# Side-chain replacements in a nanobody against a sugar isomerase

The starting design is a 113-residue nanobody (VHH) that sits against a D-lyxose/D-mannose family sugar isomerase from Candidatus Anammoximicrobium sp., using all three CDR loops and a little framework. The structures and binding outcomes described here are all predictions, with no experimental measurements behind them.

Target sequence, possibly one domain of the protein: MVDKAREAYFDMFRRFQYPISDKLQKEMWVLDFGLGDFAHVGMAGIIWLNRQDYKYFGHEIYLLPGQMIPEHSHLPTAKGAAKMESWQPRRGMIYTFGEGEPTPEFLDKIPASQRDIVKSRHCTPLGIDEVADLNRLTAWHFMVAGPAGALVTEYGTFHDMDGLRFSNPKAKL

Starting nanobody: QVQLQESGGGLVQPGGSLRLSCAASGTKYSIPKMGWYRQAPGKERELVASIDIFRNTKYAESVEGRFTISRDNVKNTLYLQMNSLKPEDTAMYYCRDEYSGSWGQGTQVTVSS

Backbone model:
């Protein structure tokens, strides 16, 4: 079943010449984090693997133009250590926000509804062929897609949803 | 509001199989975590299995190896494949959206000779 939120991502995939496989059509999920502001805060994705036994995770993140994944962190759980992750844009670009000296020239990339909530104020723009790491375990972080949107490969250790925290108390996953 | 509708219950002999389905409506977005619960007469409702959007699964010890939970992210449909059914599996089976807390109306599974 295709809905209008999913159609927006498929339109972006065609614009980026990203292959639309049977697996993508059948398994891609779409979230608004319960915030009701999907155009600015939301994402789609597909899980390639999430191995507790060998402790690694492979995920593709899809963000529409200007779309934000809300600020979050990963804590240790009974199943394992806090998740470590790295990001690589495959198409478009992202603004990655994390700990560090504030970069006020990038504040306008953050959707207005989130600007007073986020704790991470240091932005590093990340383009195709670049890889960035979470700068320390348990750190707050988020990303915002550039004006064309973004397709982002995430490399990580085992993802236990029980460890996930949002800085926005209204956000849920 | 998310609405959940279970189907696929029925009467089956011990050792048989059933496949339960739960269709979600009332949202255009994927449901992050869903679960199957069951309640036998005179007992409390118990978790049977759960699955999240990242494919992490949990199973009650009594069903592990016999039941398989799965989901269709596009249709927001949850499934429970129940194999090697036993009389103690007899219960009303409920689908739950763990995110919203919404429950379905349930589907009866009866394992009887």
């Amino acid at each position: 079943m295709v809905d209008k939120a999913r159609e927006a991502y498929f339109d972006m995939f065609r614009r980026f010449q990203y292959p639309i496989s049977d697996k993508l059509q059948k398994e891609m999920w779409v979230l608004d984090f319960g915030l009701g502001d999907f155009a600015h805060v939301g994402m789609a994705g597909i899980i390639w693997l999430n191995r507790q036994d060998y402790k690694y995770f492979g995920h593709e993140i899809y963000l529409l133009p200007g779309q934000m994944i809300p600020e979050h962190s990963h804590l240790p759980t009974a199943k394992g250590a806090a998740k470590m992750e790295s990001w690589q844009p495959r198409r478009g670009m992202i603004y990655t926000f994390g700990e560090g000296e504030p970069t006020p020239e990038f504040l306008d990339k953050i959707p207005a509804s989130q600007r007073d909530i986020v704790k991470s104020r240091h932005c590093t723009p990340l383009g195709i062929d670049e890889v960035a790491d979470l700068n320390r375990l348990t750190a707050w972080h988020f990303m915002v897609a550039g004006p064309a949107g973004a397709l982002v490969t995430e490399y990580g250790t085992f993802h236990d949803m029980d460890g996930l925290r949002f800085s926005n108390p209204k956000a849920k996953l | 509001q998310v609405q959940l509708q279970e189907s696929g219950g029925g009467l089956v002999q011990p050792g048989g199989s059933l496949r339960l389905s739960c269709a979600a409506s009332g949202t255009k977005y994927s449901i992050p975590k869903m679960g199957w619960y069951r309640q036998a007469p005179g007992k409390e409702r118990e978790l049977v299995a759960s699955i999240d959007i990242f494919r992490n699964t949990k199973y009650a010890e009594s069903v592990e190896g016999r039941f398989t939970i799965s989901r269709d992210n596009v249709k927001n449909t949850l499934y429970l494949q129940m194999n090697s059914l036993k009389p103690e599996d007899t219960a009303m089976y409920y689908c739950r959206d763990e995110y919203s807390g919404s429950w379905g109306q349930g589907t009866q599974v009866t394992v009887s000779s």

Numbering runs sequentially along each chain and follows no antibody scheme. In CDR1, binder Tyr29 lies against target Val30, Asp32 and Phe38, while binder Ser30 pairs backbone to backbone with target Val30. In CDR2, Ile53 rests on target Trp29 and Leu31, and Phe54 sits among target Ile47, Phe57, His159, Met161 and Leu173. Binder Arg55 and Lys58 form salt bridges to target Glu27 and Asp162 respectively, and Tyr99 in CDR3 reaches target Lys172.

Each variant is made from, and compared with, the best design so far, called the baseline.

## Variant 1: Ser30 to Leu and Tyr99 to Arg

With Ser30 to Leu and Tyr99 to Arg, predicted binding is about unchanged. Leu30 keeps the backbone pairing with target Val30 but lacks serine's extra hydrogen bond to it. Arg99 still lies against target Lys172 but loses tyrosine's bond to the backbone of target Gly34. Framework contacts with target Trp29 and Arg6 also go. The lost hydrogen bonds seem dispensable, although the replacements could be offsetting each other. Neither is kept.

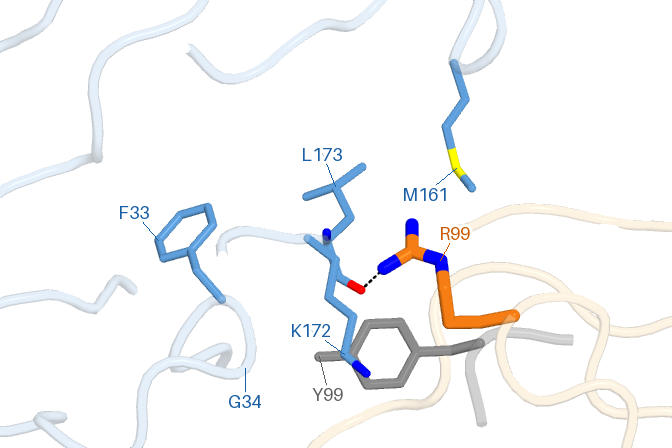
Tyr99 to Arg near target Gly34, Lys172 and Leu173, with the old side chain gray, the new one orange and target residues blue. In every panel, a dashed line is a polar contact in that particular model; the text goes by what most predictions agree on, which may be fewer bonds.

## Variant 2: Tyr29 to Arg and Phe54 to Arg

After Tyr29 to Arg and Phe54 to Arg, the binder shows a large loss in predicted affinity, and the baseline stands. Both rings had packed against largely nonpolar patches, and the variant has no reliable bound arrangement. Burying charge there is plausibly costly, but the blame cannot be divided between the replacements.

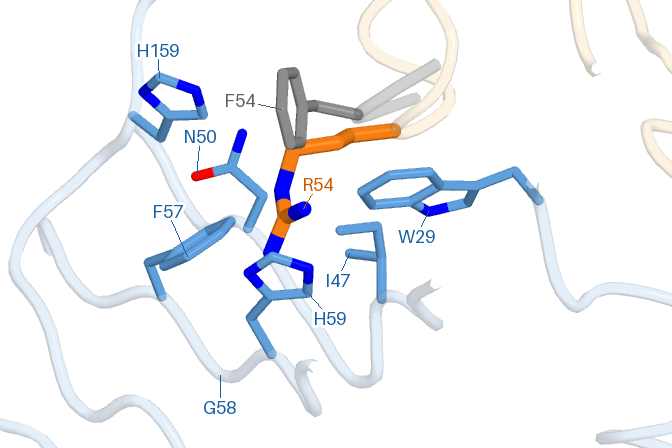
Phe54 to Arg, laid onto the earlier design's pose, near target Trp29, Ile47, Phe57 and His159.

## Variant 3: Tyr29 to Ser

Following Tyr29 to Ser, the nanobody is expected to bind far less tightly, so tyrosine stays. The complex is too uncertain for new contacts to be read. Serine keeps a hydroxyl but is probably much too short to cover target Val30, Asp32 and Phe38 as the ring does.

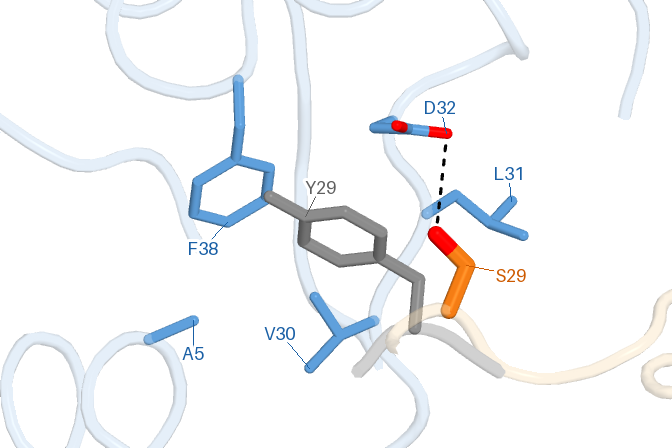
Tyr29 to Ser beside target Val30, Asp32 and Phe38.

## Variant 4: Ile53 to Val and Arg55 to Lys

Introducing Ile53 to Val and Arg55 to Lys decreases computed affinity, and the pair is dropped. Lys55 preserves the salt bridge to target Glu27. Val53, one carbon smaller than isoleucine, still touches target Trp29 but no longer reaches Leu31. Next door, binder Phe54 trades target Phe57 for Trp29. Looser nonpolar packing is a reasonable explanation, though this variant does not separate the replacements.

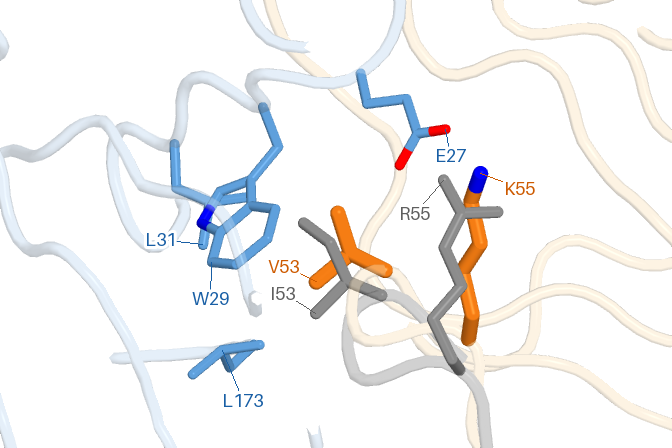
Ile53 to Val and Arg55 to Lys with target Glu27, Trp29 and Leu31.

## Variant 5: Ile53 to Asn

For Ile53 to Asn, the prediction is greatly weakened binding, and isoleucine is retained. The nanobody cannot be placed on the target with confidence. Asparagine is not much smaller, but its amide needs hydrogen-bond partners and is presumably a poor match for the greasy surfaces of target Trp29 and Leu31.

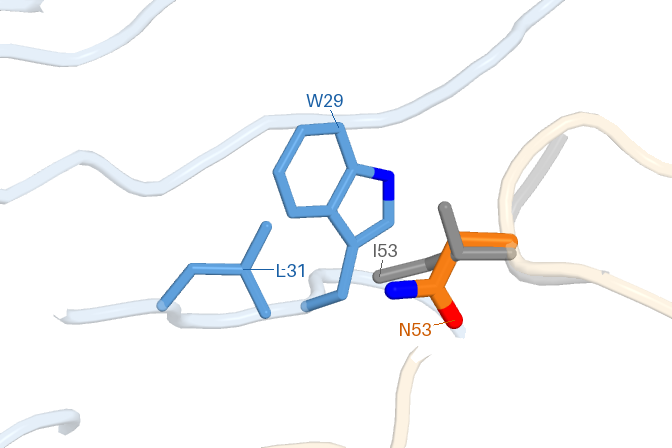
Ile53 to Asn next to target Trp29 and Leu31.

## Variant 6: Tyr29 to Asn

After Tyr29 to Asn, modelled affinity falls far below the baseline, which stays as it is. No dependable pose emerges. As with serine, a short polar side chain appears unable to stand in for the ring against target Val30 and Phe38.

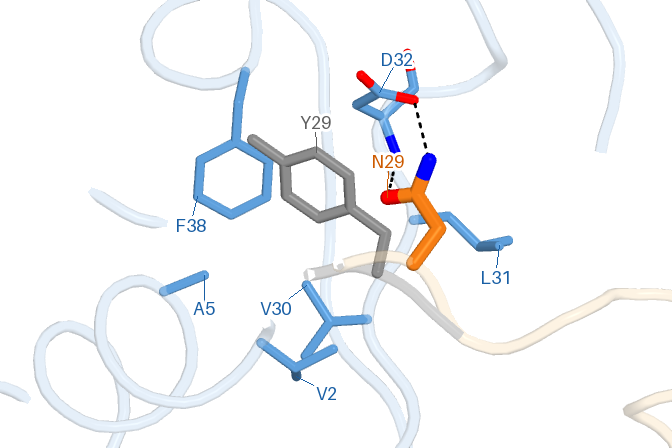
Tyr29 to Asn with target Val30, Leu31, Asp32 and Phe38.

## Variant 7: Tyr29 to Ile

Following Tyr29 to Ile, the binder is predicted to hold the target far less tightly, and the replacement is discarded. Its position on the target is again uncertain. Hydrophobicity alone evidently does not satisfy this site. Isoleucine branches at the beta carbon, close to the backbone, and may lack the reach to replace tyrosine against target Phe38.

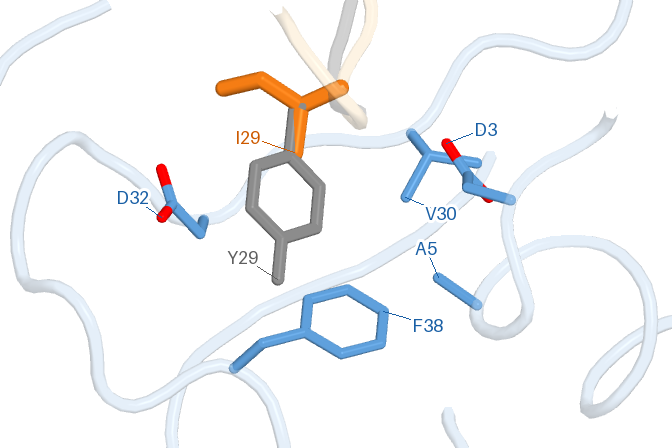
Tyr29 to Ile near target Ala5, Val30, Asp32 and Phe38.

## Variant 8: Phe54 to Ile

Introducing Phe54 to Ile lowers predicted affinity, so phenylalanine stays. Ile54 keeps contact with target Ile47, His159 and Met161 and picks up Trp29, but it loses Phe57 and Leu173. The broad aromatic ring seems to span this pocket in a way the smaller branched chain cannot.

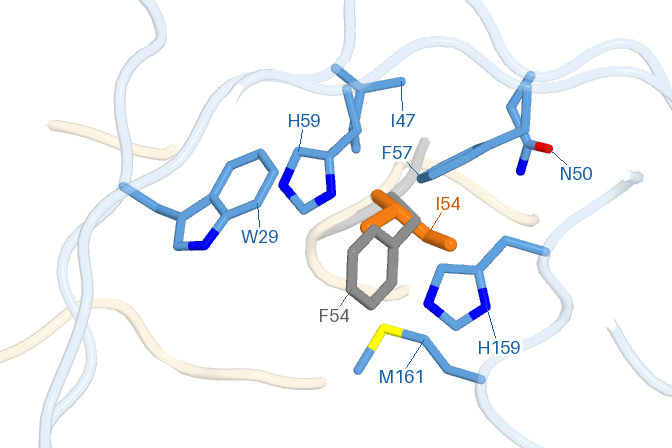
Phe54 to Ile among target Trp29, Ile47, Phe57, His159 and Met161.

## Variant 9: Ile53 to Val

With Ile53 to Val alone, computed binding is greatly weakened, and the baseline holds. There is no trustworthy pose to inspect, but the result fits the idea that isoleucine's full length is needed to touch both target Trp29 and Leu31. The contacts do not explain why the same replacement fares less badly alongside Lys55 in variant 4.

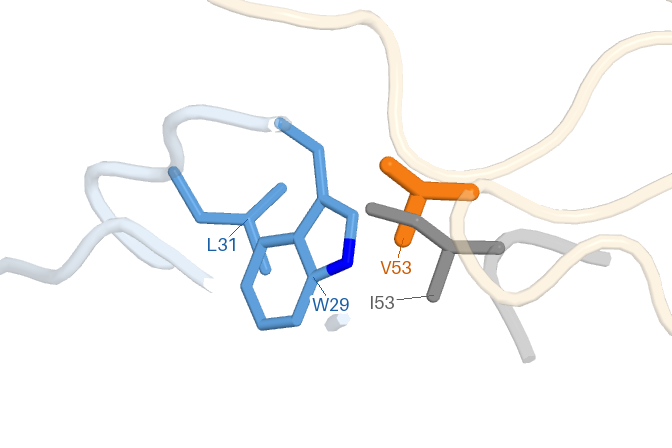
Ile53 to Val beside target Trp29 and Leu31.

## Variant 10: Tyr29 to Ile and Pro32 to Met

After Tyr29 to Ile and Pro32 to Met, expected affinity drops steeply, and neither is kept. Binder Pro32 rests on target Leu173 in the baseline, but this complex is too uncertain to show what methionine does. Ile29 already causes a large predicted loss alone, so all that follows is that Met32 does not rescue it.

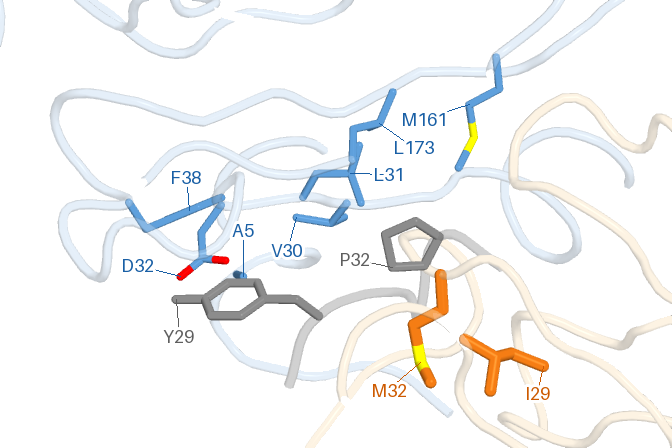
Tyr29 to Ile and Pro32 to Met, laid onto the earlier design's pose, with target Val30, Phe38, Met161 and Leu173.

## Variant 11: Ser30 to Trp and Phe54 to Arg

Following Ser30 to Trp and Phe54 to Arg, the nanobody is modelled to bind far less tightly, leaving the baseline in place. No convincing bound position is found. Tryptophan could crowd the backbone pairing with target Val30, and arginine brings charge to the pocket lined by target Ile47 and Phe57. Either or both could be responsible.

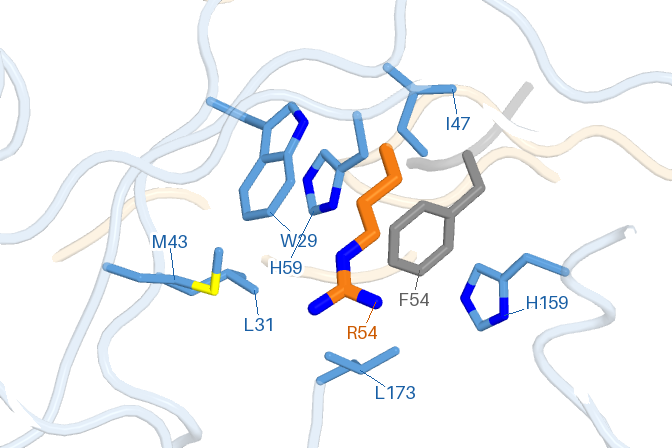
Phe54 to Arg near target Trp29, Ile47, His159 and Leu173.

## Variant 12: Tyr99 to Leu

Introducing Tyr99 to Leu increases predicted affinity, and this variant becomes the baseline. Leucine gives up the hydrogen bond to the backbone of target Gly34, keeps the packing against Lys172 and adds Leu173. Nonpolar contact with the end of the target chain seems worth more than that bond. Arg99 in variant 1 also lost the bond, but without gaining target Leu173.

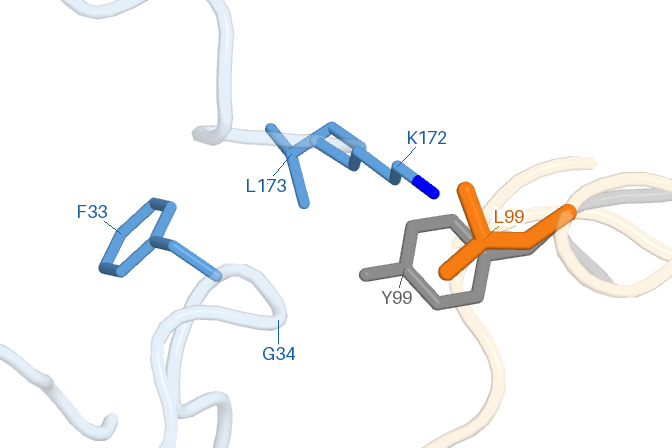
Tyr99 to Leu with target Gly34, Lys172 and Leu173.

## Variant 13: Tyr29 to Met

For Tyr29 to Met, the prediction is improved binding, and Met29 joins Leu99 in the baseline. Methionine keeps tyrosine's contacts with target Val30, Asp32 and Phe38 and adds Leu31, so a ring is not required. A long, flexible, nonpolar chain probably settles along this surface better than serine, asparagine or isoleucine, although those were tried before Leu99 was present.

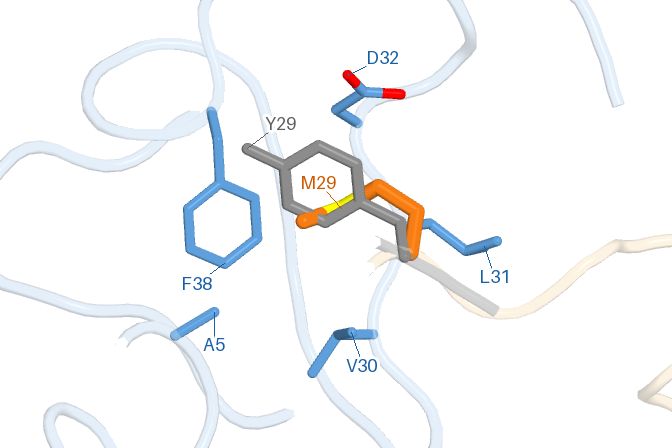
Tyr29 to Met beside target Val30, Leu31, Asp32 and Phe38.

## Variant 14: Asp52 to Pro and Phe54 to Ser

After Asp52 to Pro and Phe54 to Ser, the binder loses computed affinity, and both are dropped. Pro52 only grazes target Met161, where aspartate had packed. Ser54 keeps a hydrogen bond that the baseline makes from this residue's backbone to target Asn50. It still touches target His159 and Met161, but loses Ile47, Phe57 and Leu173.

The baseline's salt bridges from binder Lys33 to target Asp162 and from binder Arg55 to target Glu27 also disappear, as does the bond from binder Asn56 to the backbone of target His159. An emptied pocket and a loop constrained by proline may both contribute.

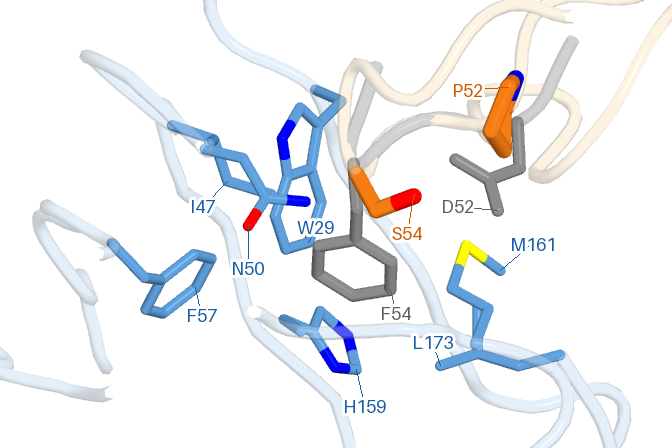
Phe54 to Ser and Asp52 to Pro among target Ile47, Asn50, Phe57, His159 and Met161.

## Variant 15: Met29 to Val

Following Met29 to Val, the nanobody is expected to bind far less tightly, so methionine stays. Valine still touches target Val30, Leu31 and Asp32 but falls short of Phe38. Tyrosine and methionine both contact that ring, which suggests that reaching it is an important job of binder position 29.

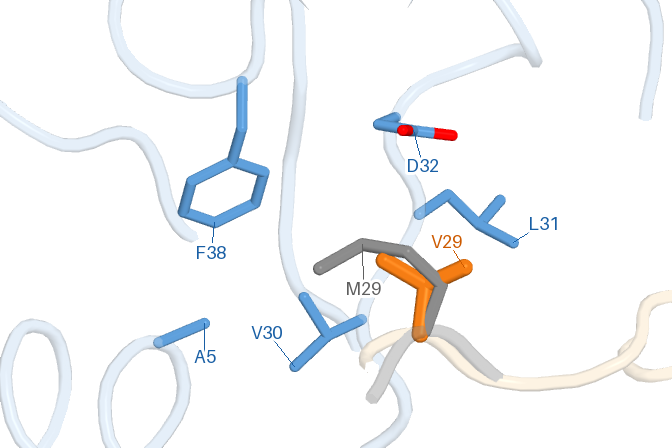
Met29 to Val near target Val30, Leu31, Asp32 and Phe38.

## Variant 16: Asp52 to Asn and Arg55 to Leu

Introducing Asp52 to Asn and Arg55 to Leu raises modelled affinity, and both enter the baseline. Asn52 lies against target Met161 as aspartate did, without the charge. Arg55 had mixed surroundings: a salt bridge to target Glu27 and hydrogen bonds to the backbone of Ile47 and Trp48, but also the positive charge of target Lys23 nearby. Leu55 retains only arginine's packing against target Ile47.

Elsewhere, binder Lys58 takes over from Lys33 as the partner of target Asp162. Binder Asn56 gains a bond to the backbone of target Met161 and loses contact with Phe158. This variant alone cannot show which replacement helps.

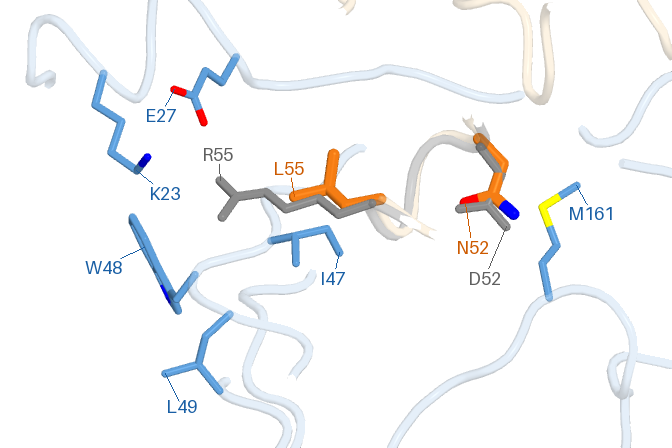
Arg55 to Leu and Asp52 to Asn with target Lys23, Glu27, Ile47 and Met161.

## Variant 17: Leu55 to Arg

With Leu55 to Arg, predicted binding is about level with the baseline, which keeps leucine. Arginine still packs against target Ile47 and regains both the bond to its backbone and the Glu27 salt bridge, perhaps offset by repulsion from target Lys23. Binder Lys28 also picks up target Met1.

Since restoring arginine makes little difference, Asn52 is the likelier source of the predicted gain in variant 16. Removing a negative charge beside target Met161 and Asp162 may be the reason.

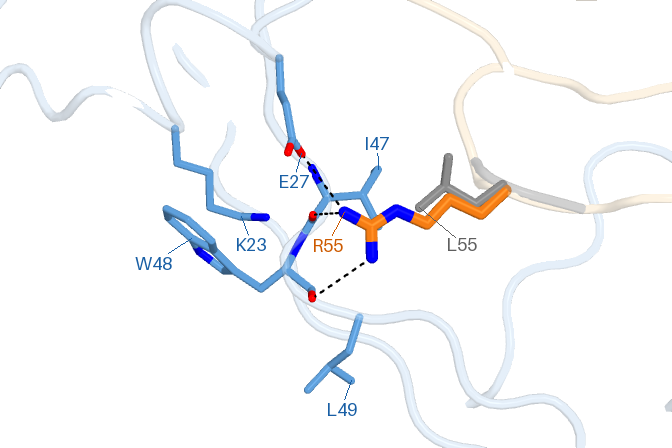
Leu55 to Arg near target Lys23, Glu27, Ile47 and Trp48.

## The final design and what this target favors

The best design overall is variant 16, which carries Tyr29 to Met, Asp52 to Asn, Arg55 to Leu and Tyr99 to Leu. It is predicted to bind far better than the starting design, with a confidently modelled interface.

Final nanobody: QVQLQESGGGLVQPGGSLRLSCAASGTKMSIPKMGWYRQAPGKERELVASINIFLNTKYAESVEGRFTISRDNVKNTLYLQMNSLKPEDTAMYYCRDELSGSWGQGTQVTVSS

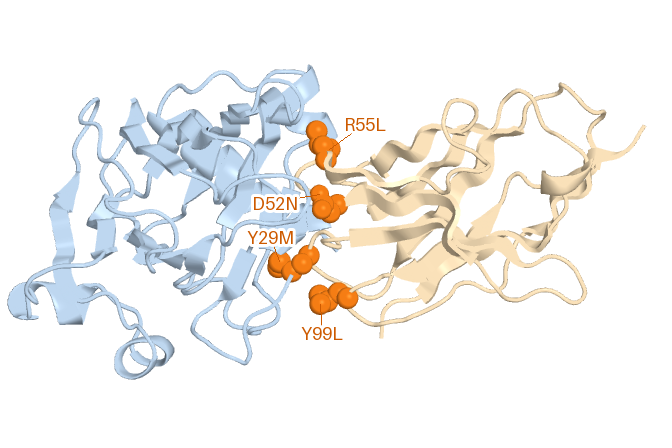
The whole final complex, with the target pale blue, the binder pale orange and the side chains that differ from the start as orange spheres.

The predictions favor an interface carried by well-fitted nonpolar side chains at binder positions 29, 53 and 54. Position 29 needs the reach to meet target Phe38, with methionine ahead of tyrosine. Position 53 prefers isoleucine across target Trp29 and Leu31, and position 54 prefers phenylalanine in the pocket around target Ile47, Phe57 and Leu173.

Around that core, they favor leucine at binder position 99 against target Lys172 and Leu173, and probably neutral asparagine at position 52. Position 55 accepts either leucine or arginine. The final design also retains the backbone pairing of binder Ser30 with target Val30 and a lysine salt bridge to target Asp162.

The choices to avoid, by these predictions, are short polar or beta-branched residues at position 29, smaller or polar ones at 53 and 54, and probably arginine at 29 or 54, though it appears there only in paired replacements.